# Substitutions in a nanobody designed against a Devosia DUF6894 family protein

The target is a DUF6894 family protein from Devosia, possibly a single domain of it.

Target sequence: MSVFYFDVVQNGDLEIDHVGIECRNIEHAQAEAQRAAMEMAMELGASELVLKIVVADQNYRQVLWLTIMIASGEIQPLAETRH

Starting nanobody, numbered sequentially along the chain: QVQLVESGGGSVQAGGSLRLSCAASGNTLSIYLMGWFRQAPGKEREGVAALRTRIGTTYYADSVKGRFTVSLDNAKNTVYLQMNSLKPEDTALYYCAASTPRYWFGGLIEERYNYWGQGTQVTVSA

Predicted structure:
């Protein structure tokens, strides 16, 4: 068991994790980051979203990251102008 | 500001059930996480169950999985803890807690919670 820190960047805004979470190993920390990223995407519900989670170990060394990006756009047919 | 008021505590025989309620008032739209913690005599307070208010994700301590259920009534701003198959070791003072900072990690970590109720006693007799 060791403590991992999960910093979040949401659309460019950084939130630093000052508390951390005990995880069995880095694989468990990665699974926690993946769970949280999916929950963030569901809760925020934005049509455009950039989420990045940076995971650091107990020595504050960054050990992994992941990103979820949601982008969308309307495809509008060429409008036929009358008049 | 948020105020939390617990209710529904009491005494019950082992194997019985209780339902705790926590009514939230004040700036309740700012709440992202609600949880239940408990403290038995001579022990540290521990996380029991929590719920993310916007998406409904739930978290449970291993000791209560399959027996306890946390739920939310958005219309009443009330979170519930249904406790089934109660055991003497579930005896504790149960606290409702809420988080207004949006934390994505550590739903059963009490440091994530900035508002607390006064607690309601649950006593389970052998």
């Amino acid at each position: 068991m060791s403590v991992f820190y999960f910093d979040v960047v949401q659309n460019g805004d950084l939130e630093i994790d000052h508390v951390g979470i005990e995880c069995r190993n880095i694989e468990h920390a990665q699974a926690e980051a993946q769970r949280a990223a999916m929950e963030m995407a569901m809760e925020l519900g934005a049509s455009e979203l950039v989420l990045k989670i940076v995971v650091a170990d107990q020595n504050y060394r960054q050990v992994l990251w992941l990103t979820i990006m949601i982008a969308s756009g309307e495809i509008q047919p060429l409008a036929e102008t009358r008049h | 500001q948020v105020q939390l008021v617990e209710s529904g505590g009491g005494s019950v025989q082992a194997g019985g059930s209780l339902r705790l309620s926590c009514a939230a008032s004040g700036n309740t739209l700012s709440i992202y996480l609600m949880g239940w913690f408990r403290q038995a005599p001579g022990k540290e307070r521990e996380g029991v169950a929590a719920l993310r208010t916007r998406i409904g994700t739930t978290y449970y301590a291993d000791s209560v999985k399959g027996r306890f259920t946390v739920s939310l009534d958005n219309a009443k701003n009330t979170v519930y803890l249904q406790m089934n198959s109660l055991k003497p070791e579930d005896t504790a003072l149960y606290y409702c807690a809420a988080s207004t900072p949006r934390y994505w990690f550590g739903g059963l970590i009490e440091e994530r919670y900035n508002y607390w109720g006064q607690g309601t006693q649950v006593t389970v007799s052998a």

The structures and binding effects described here may be plausible, but all are computed and none is measured.

## F105T

The substitution F105T, in the nanobody's CDR3, is predicted to be deleterious. In the starting design, F105 lies against target residues F6, I21 and I53 on the strands and E32, A33 and A36 on the helix. With threonine, the binder has no reliable placement. A small, polar side chain probably cannot fill this largely hydrophobic site between helix and strands.

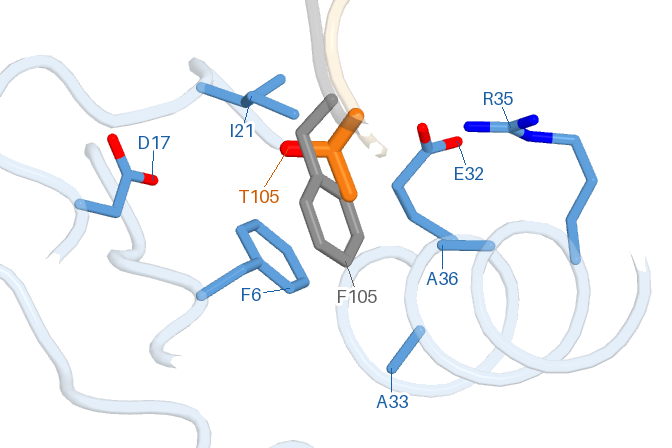
F105T, with the old side chain gray, the new one orange and target residues, including F6, I21, A33 and A36, blue. Throughout, dashed lines are the polar contacts of just the one model drawn; some don't hold up in repeat predictions, and the text doesn't count them.

## R112Y

R112Y, also in CDR3, leaves computed binding about level. The arginine forms a salt bridge with target D17 and rests on V19. Tyrosine hydrogen-bonds to D17 and the backbone of G20, and lies against D17, V19 and I21. Elsewhere, binder R52 gains packing on target E43, but T57 leaves target E39, Y59 loses its hydrogen bond to target R35, and R102 loses its salt bridge to E43. Gains and losses may cancel, and the starting design is retained.

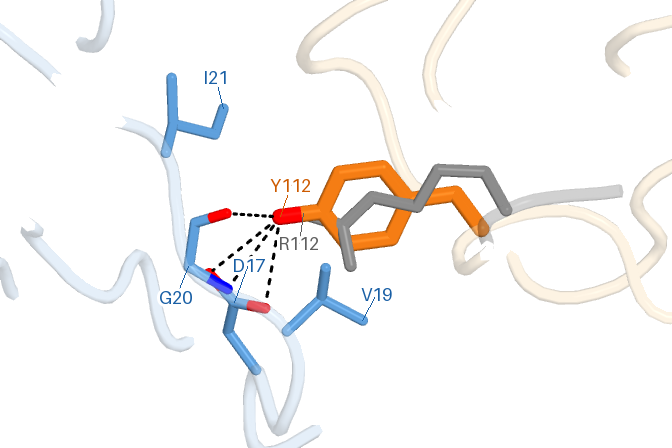
R112Y beside target D17, V19, G20 and I21.

## W104M and E111W

Computed binding goes down when W104M and E111W are made together in CDR3. Beforehand, W104 covers target M40 and E43 and hydrogen-bonds through its backbone to target R35, while binder E111 touches target V19. The mutant cannot be positioned with confidence. Losing the broad indole ring could be responsible, as could adding bulk at 111.

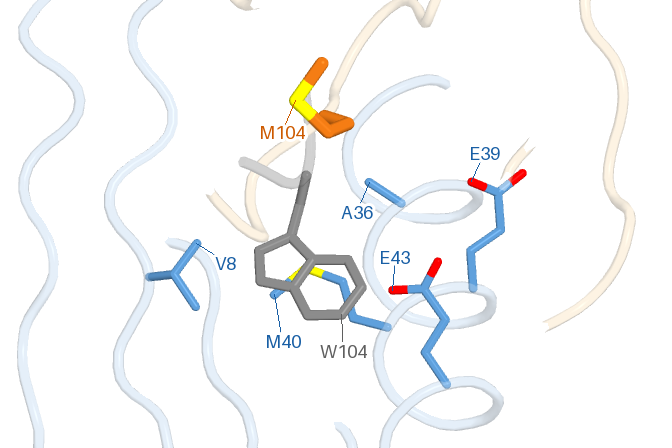
W104M near target A36, E39, M40 and E43.

## Y32R and I109S

Pairing Y32R in CDR1 with I109S in CDR3 is predicted to be deleterious. Binder Y32 only grazes target E43, and I109 makes a hydrophobic contact with target I21. An arginine might seem suited to the nearby glutamate, yet no dependable complex emerges. This mutant alone cannot show which substitution is at fault.

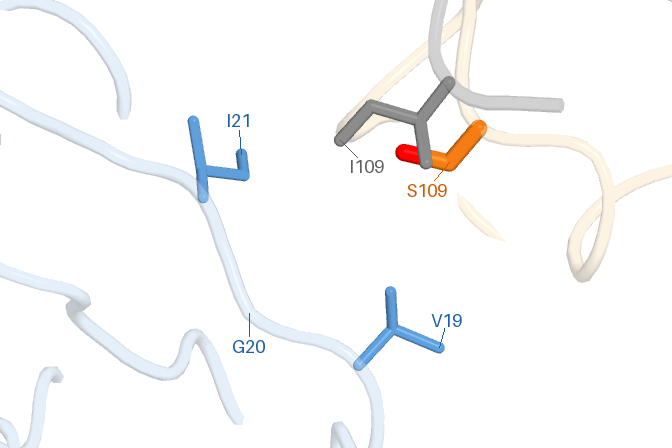
I109S with target V19, G20 and I21.

## R54H

The prediction for R54H, in CDR2, is neutral. Arginine and histidine both lie against target E43. The arginine makes no salt bridge there, which may explain why its charge can be given up at little cost. The starting design remains the best design so far.

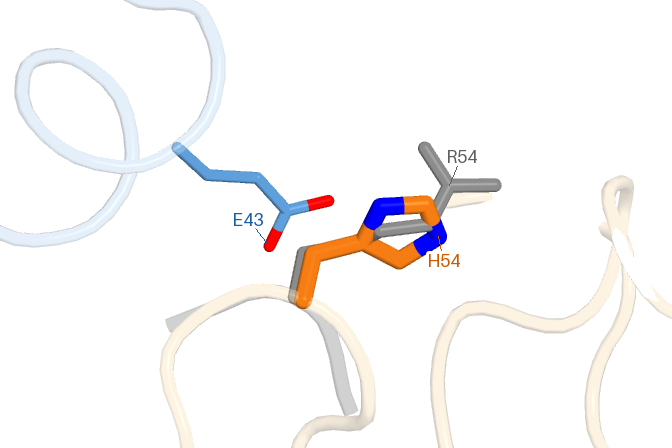
R54H next to target E43.

## G106I

With G106I in CDR3, computed binding goes down. The glycine makes only glancing contact with target I21, and the isoleucine mutant has no well-defined binding mode. Glycine allows close approach and unusual backbone angles, so a branched side chain may crowd or distort the loop next to binder F105.

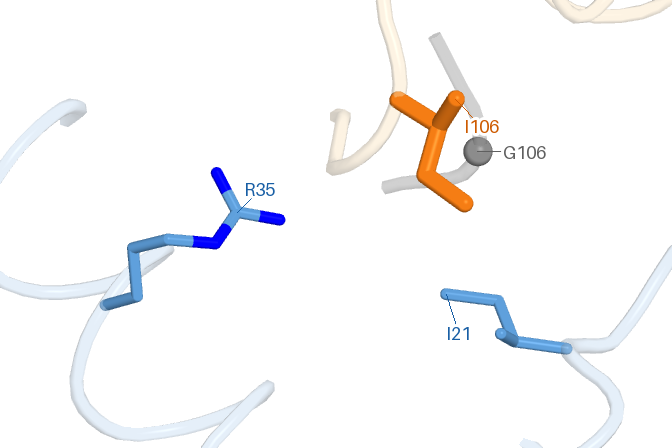
G106I with target I21 and R35.

## R54Y

R54Y is predicted to be neutral. Tyrosine takes over the arginine's contact with target E43, and binder R102 and W104 now reach target L44. The extra packing brings no clear advantage, and the substitution is not kept. Position 54 appears to accept quite different side chains.

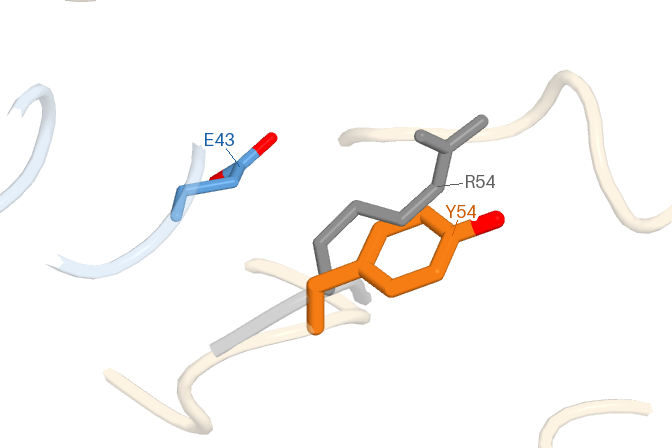
R54Y next to target E43.

## T57V

Computed binding goes up with T57V in CDR2, and this mutant becomes the best design so far. Threonine and valine are similar in shape, and both sit against target E39. The threonine hydroxyl makes no hydrogen bond to the target, so a methyl group may be better suited to lie along the glutamate's aliphatic stem. The unchanged contact does not itself explain the gain.

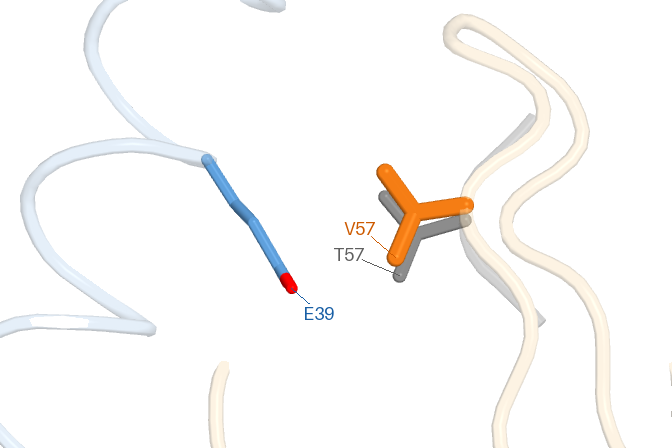
T57V against target E39.

## V57G and W104F

Combining V57G with W104F is predicted to be strongly deleterious. In the best design so far, V57 touches target E39, and W104 spreads over target M40, E43 and L44. The mutant finds no convincing position on the target. Both substitutions remove nonpolar surface facing the helix, and glycine may also loosen CDR2, but their effects cannot be separated.

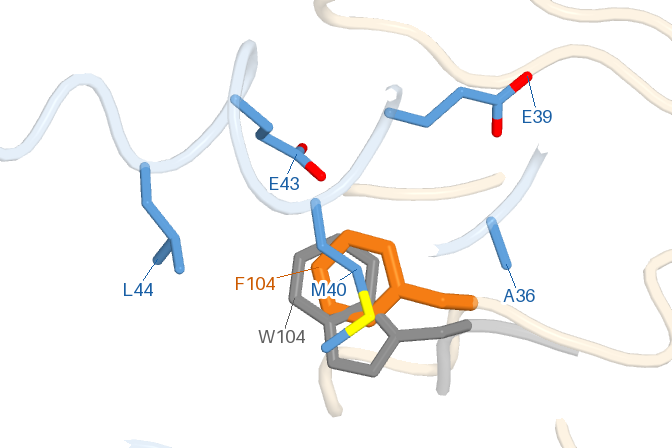
W104F with target A36, E39, M40, E43 and L44.

## I109S

On its own, I109S leaves computed binding essentially unchanged and is not carried forward. The isoleucine's contact with target I21 disappears, and serine makes no lasting contact in its place. That packing therefore seems dispensable. The result casts suspicion on Y32R in the earlier pair, although that mutant lacked V57.

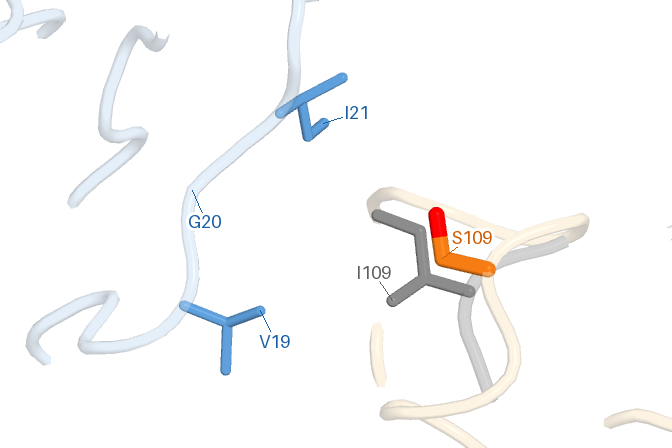
I109S beside target V19, G20 and I21.

## Y59F

Y59F, in CDR2, is predicted to be deleterious. The tyrosine hydrogen-bonds to target R35 and E39 and also leans on E39, whereas phenylalanine only brushes them. Since the two side chains differ by just a hydroxyl, that group probably secures the ring against this charged part of the helix.

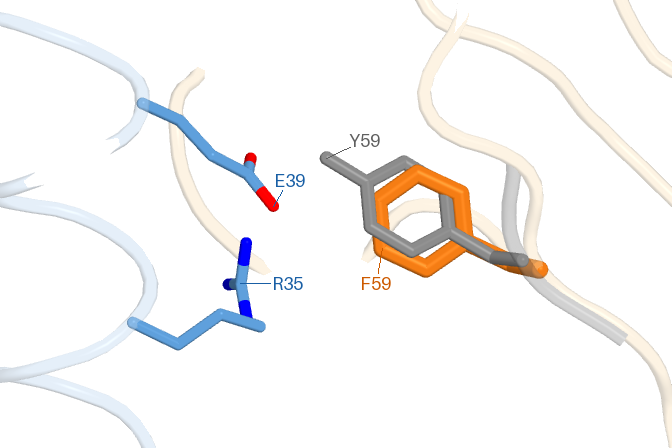
Y59F facing target R35 and E39.

## Y32D and Y59L

Computed binding goes down sharply for Y32D with Y59L, and the modelled complex is no longer trustworthy. Leucine cannot make the hydrogen bonds of binder Y59 to target R35 and E39. In CDR1, aspartate puts a negative charge where Y32 skims target E43, which could be repulsive. Either substitution, or both, may account for the size of the drop.

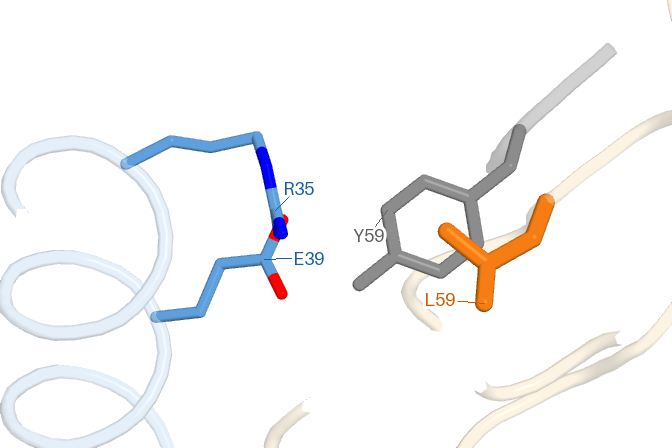
Y59L facing target R35 and E39.

## S30R and R54I

Together, S30R in CDR1 and R54I in CDR2 are predicted to be beneficial, and both join V57 in the best design so far. Neither serine nor arginine at 30 holds a stable contact with the target. Isoleucine at 54 keeps the packing on target E43, while binder Y59 loses its hydrogen bond to target R35. Isoleucine may fit the glutamate's stem well, or R30 may attract the acidic target from a distance. The contacts settle neither idea, and neither substitution is tested alone.

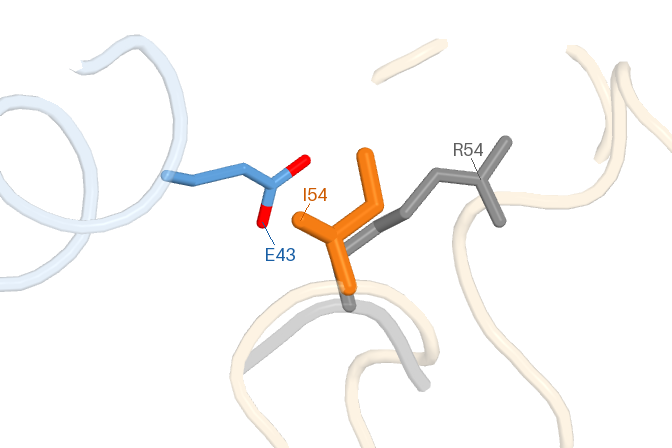
R54I next to target E43.

## G107I

With G107I in CDR3, computed binding goes up, and the substitution is carried forward. Neither glycine nor isoleucine makes a persistent target contact here. Some contacts elsewhere are lost: binder V57 with target E39, binder E111 with target V19, and the salt bridge from binder R112 to target D17. The contacts thus do not explain the improvement. One possibility is that isoleucine restricts the loop to a favorable shape.

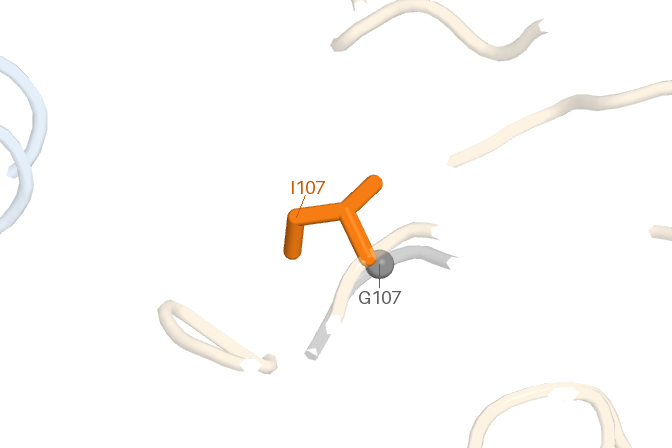
G107I, with no target residue close enough to be drawn.

## I55T

I55T, in CDR2, is predicted to be neutral and is not retained. Isoleucine spans target E39, M42 and E43. The smaller threonine keeps M42 and E43, while binder Y59 gains packing on E39. Threonine's similar branched shape, together with that new contact, may be enough to compensate.

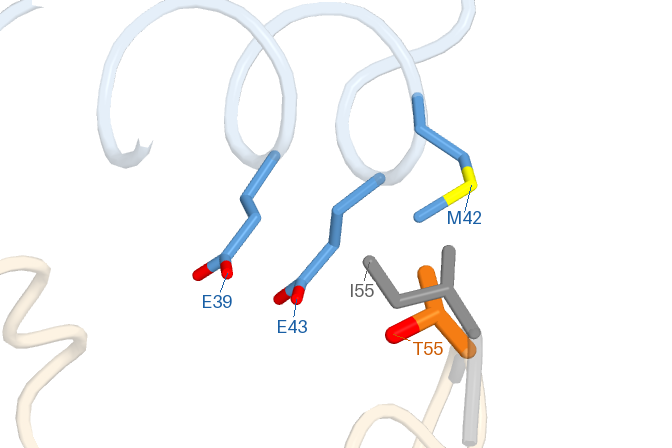
I55T with target E39, M42 and E43.

## Y103P

Computed binding holds steady with Y103P in CDR3. Neither residue engages the target consistently, and the one contact gained is between binder Y59 and target E39. The loop seems to tolerate proline's backbone constraint even next to W104. The best design so far keeps its tyrosine.

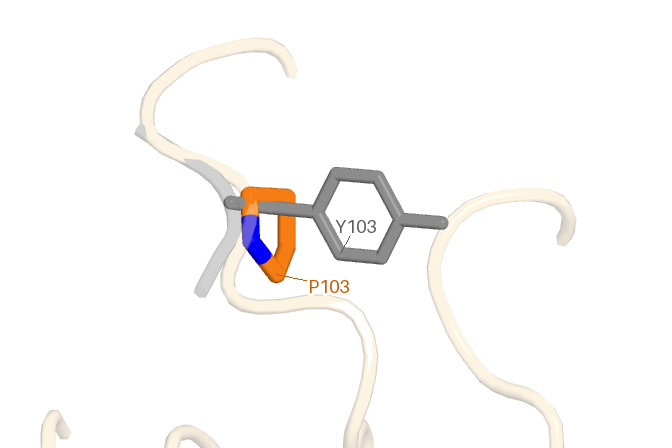
Y103P, with no target residue within drawing range.

## W104K

The single substitution W104K is predicted to be strongly deleterious. Tryptophan lies across target M40, E43 and L44, with its backbone hydrogen-bonded to target R35. With lysine, the nanobody has no credible docking position. A slender, charged chain probably cannot replace the broad ring over methionine and leucine, even with glutamates nearby. This agrees with the losses in the paired mutants containing W104M and W104F.

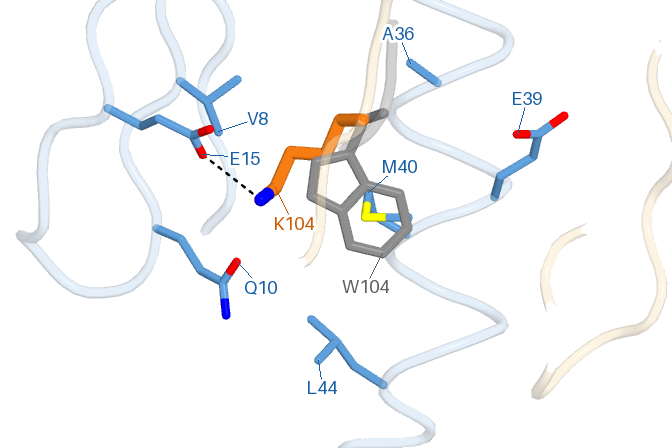
W104K among target residues including A36, E39, M40 and L44.

## Y59N and F105L

Y59N with F105L sends computed binding far down. Asparagine loses the tyrosine's hydrogen bond to target E39 and scarcely reaches target R35. Leucine at 105 keeps target F6, I21 and A36 but lets go of A33 and I53. Binder R52 switches its salt bridge from target E43 to E39, and W104 loses its backbone hydrogen bond to R35. Renewed packing of binder V57 on E39 and binder E111 on target V19 does not offset this. Both new side chains may be too short, though their shares of the loss are unknown.

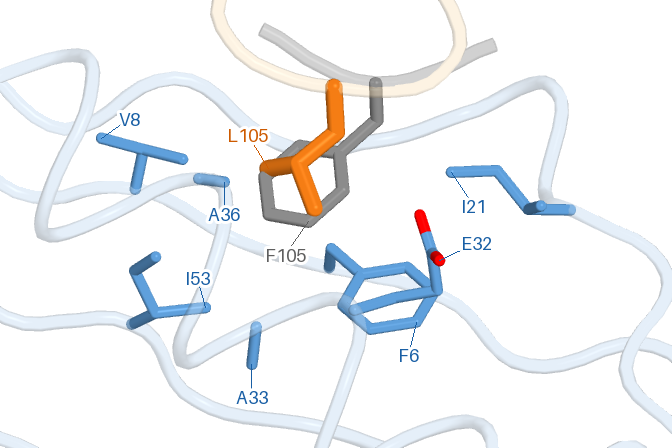
F105L with target residues including F6, I21, A33, A36 and I53.

## R52H and I55K

The CDR2 pair R52H and I55K is predicted to be strongly deleterious. Binder R52 forms a salt bridge with target E43, and I55 rests on target E39, M42 and E43. The mutant's placement is too uncertain to assign contacts. Histidine is shorter than arginine and mostly uncharged, while lysine puts a charge near M42. Either could disrupt the grip on the helix.

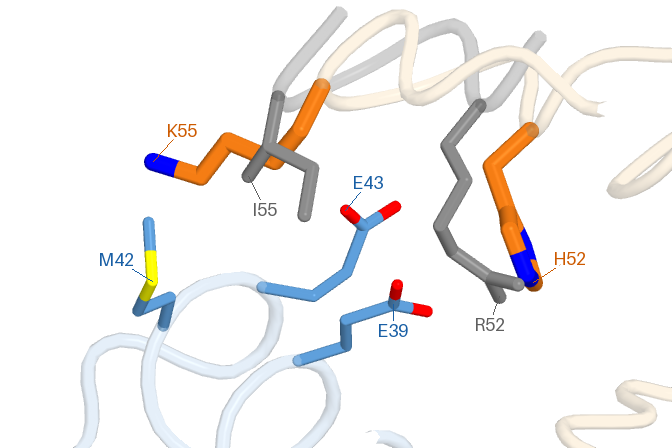
I55K and R52H with target E39, M42 and E43.

## The final design and what the target favors

The best design overall carries S30R, R54I, T57V and G107I. Its predicted binding is far better than that of the starting nanobody, and its modelled interface is moderately confident.

Final sequence: QVQLVESGGGSVQAGGSLRLSCAASGNTLRIYLMGWFRQAPGKEREGVAALRTIIGVTYYADSVKGRFTVSLDNAKNTVYLQMNSLKPEDTALYYCAASTPRYWFGILIEERYNYWGQGTQVTVSA

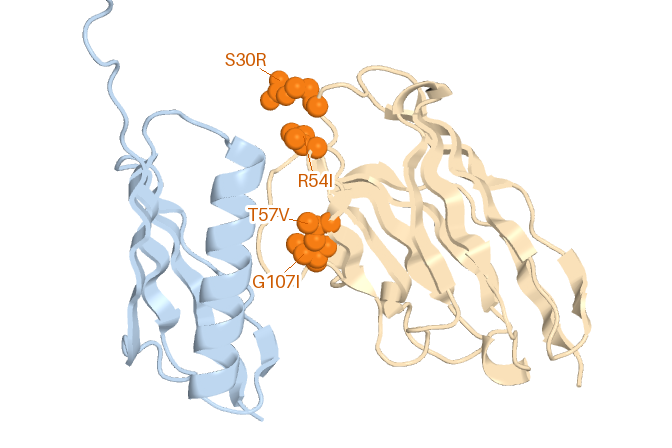
The whole final complex, with the target pale blue, the binder pale orange and the side chains that differ from the start as orange spheres.

The predictions favor two large aromatic anchors in CDR3. Binder F105 fills the hydrophobic site formed by target F6, I21, A33, A36 and I53, while W104 covers target M40, E43 and L44. Around them, the charged face of the helix takes long polar side chains: binder Y59 hydrogen-bonds to target E39, and binder R52 and R102 form salt bridges with target E43. Of these, the Y59 hydroxyl has the most direct support, since R52 is changed only in a pair and R102 never.

Elsewhere in CDR2, the predictions favor valine over threonine at 57, accept isoleucine or threonine at 55, and tolerate varied side chains at 54. Isoleucine at 107 is favored despite making no steady contact, and R30 is supported only together with I54. Binder positions 103, 109 and 112 each accept a substitution with little computed effect.

The changes to avoid, on these predictions, are shrinking or charging the anchors at 104 and 105, removing the hydroxyl at 59, and putting a bulky side chain in place of G106. Charged residues at binder position 32, and R52H combined with I55K, also warrant caution, although that evidence comes only from paired substitutions.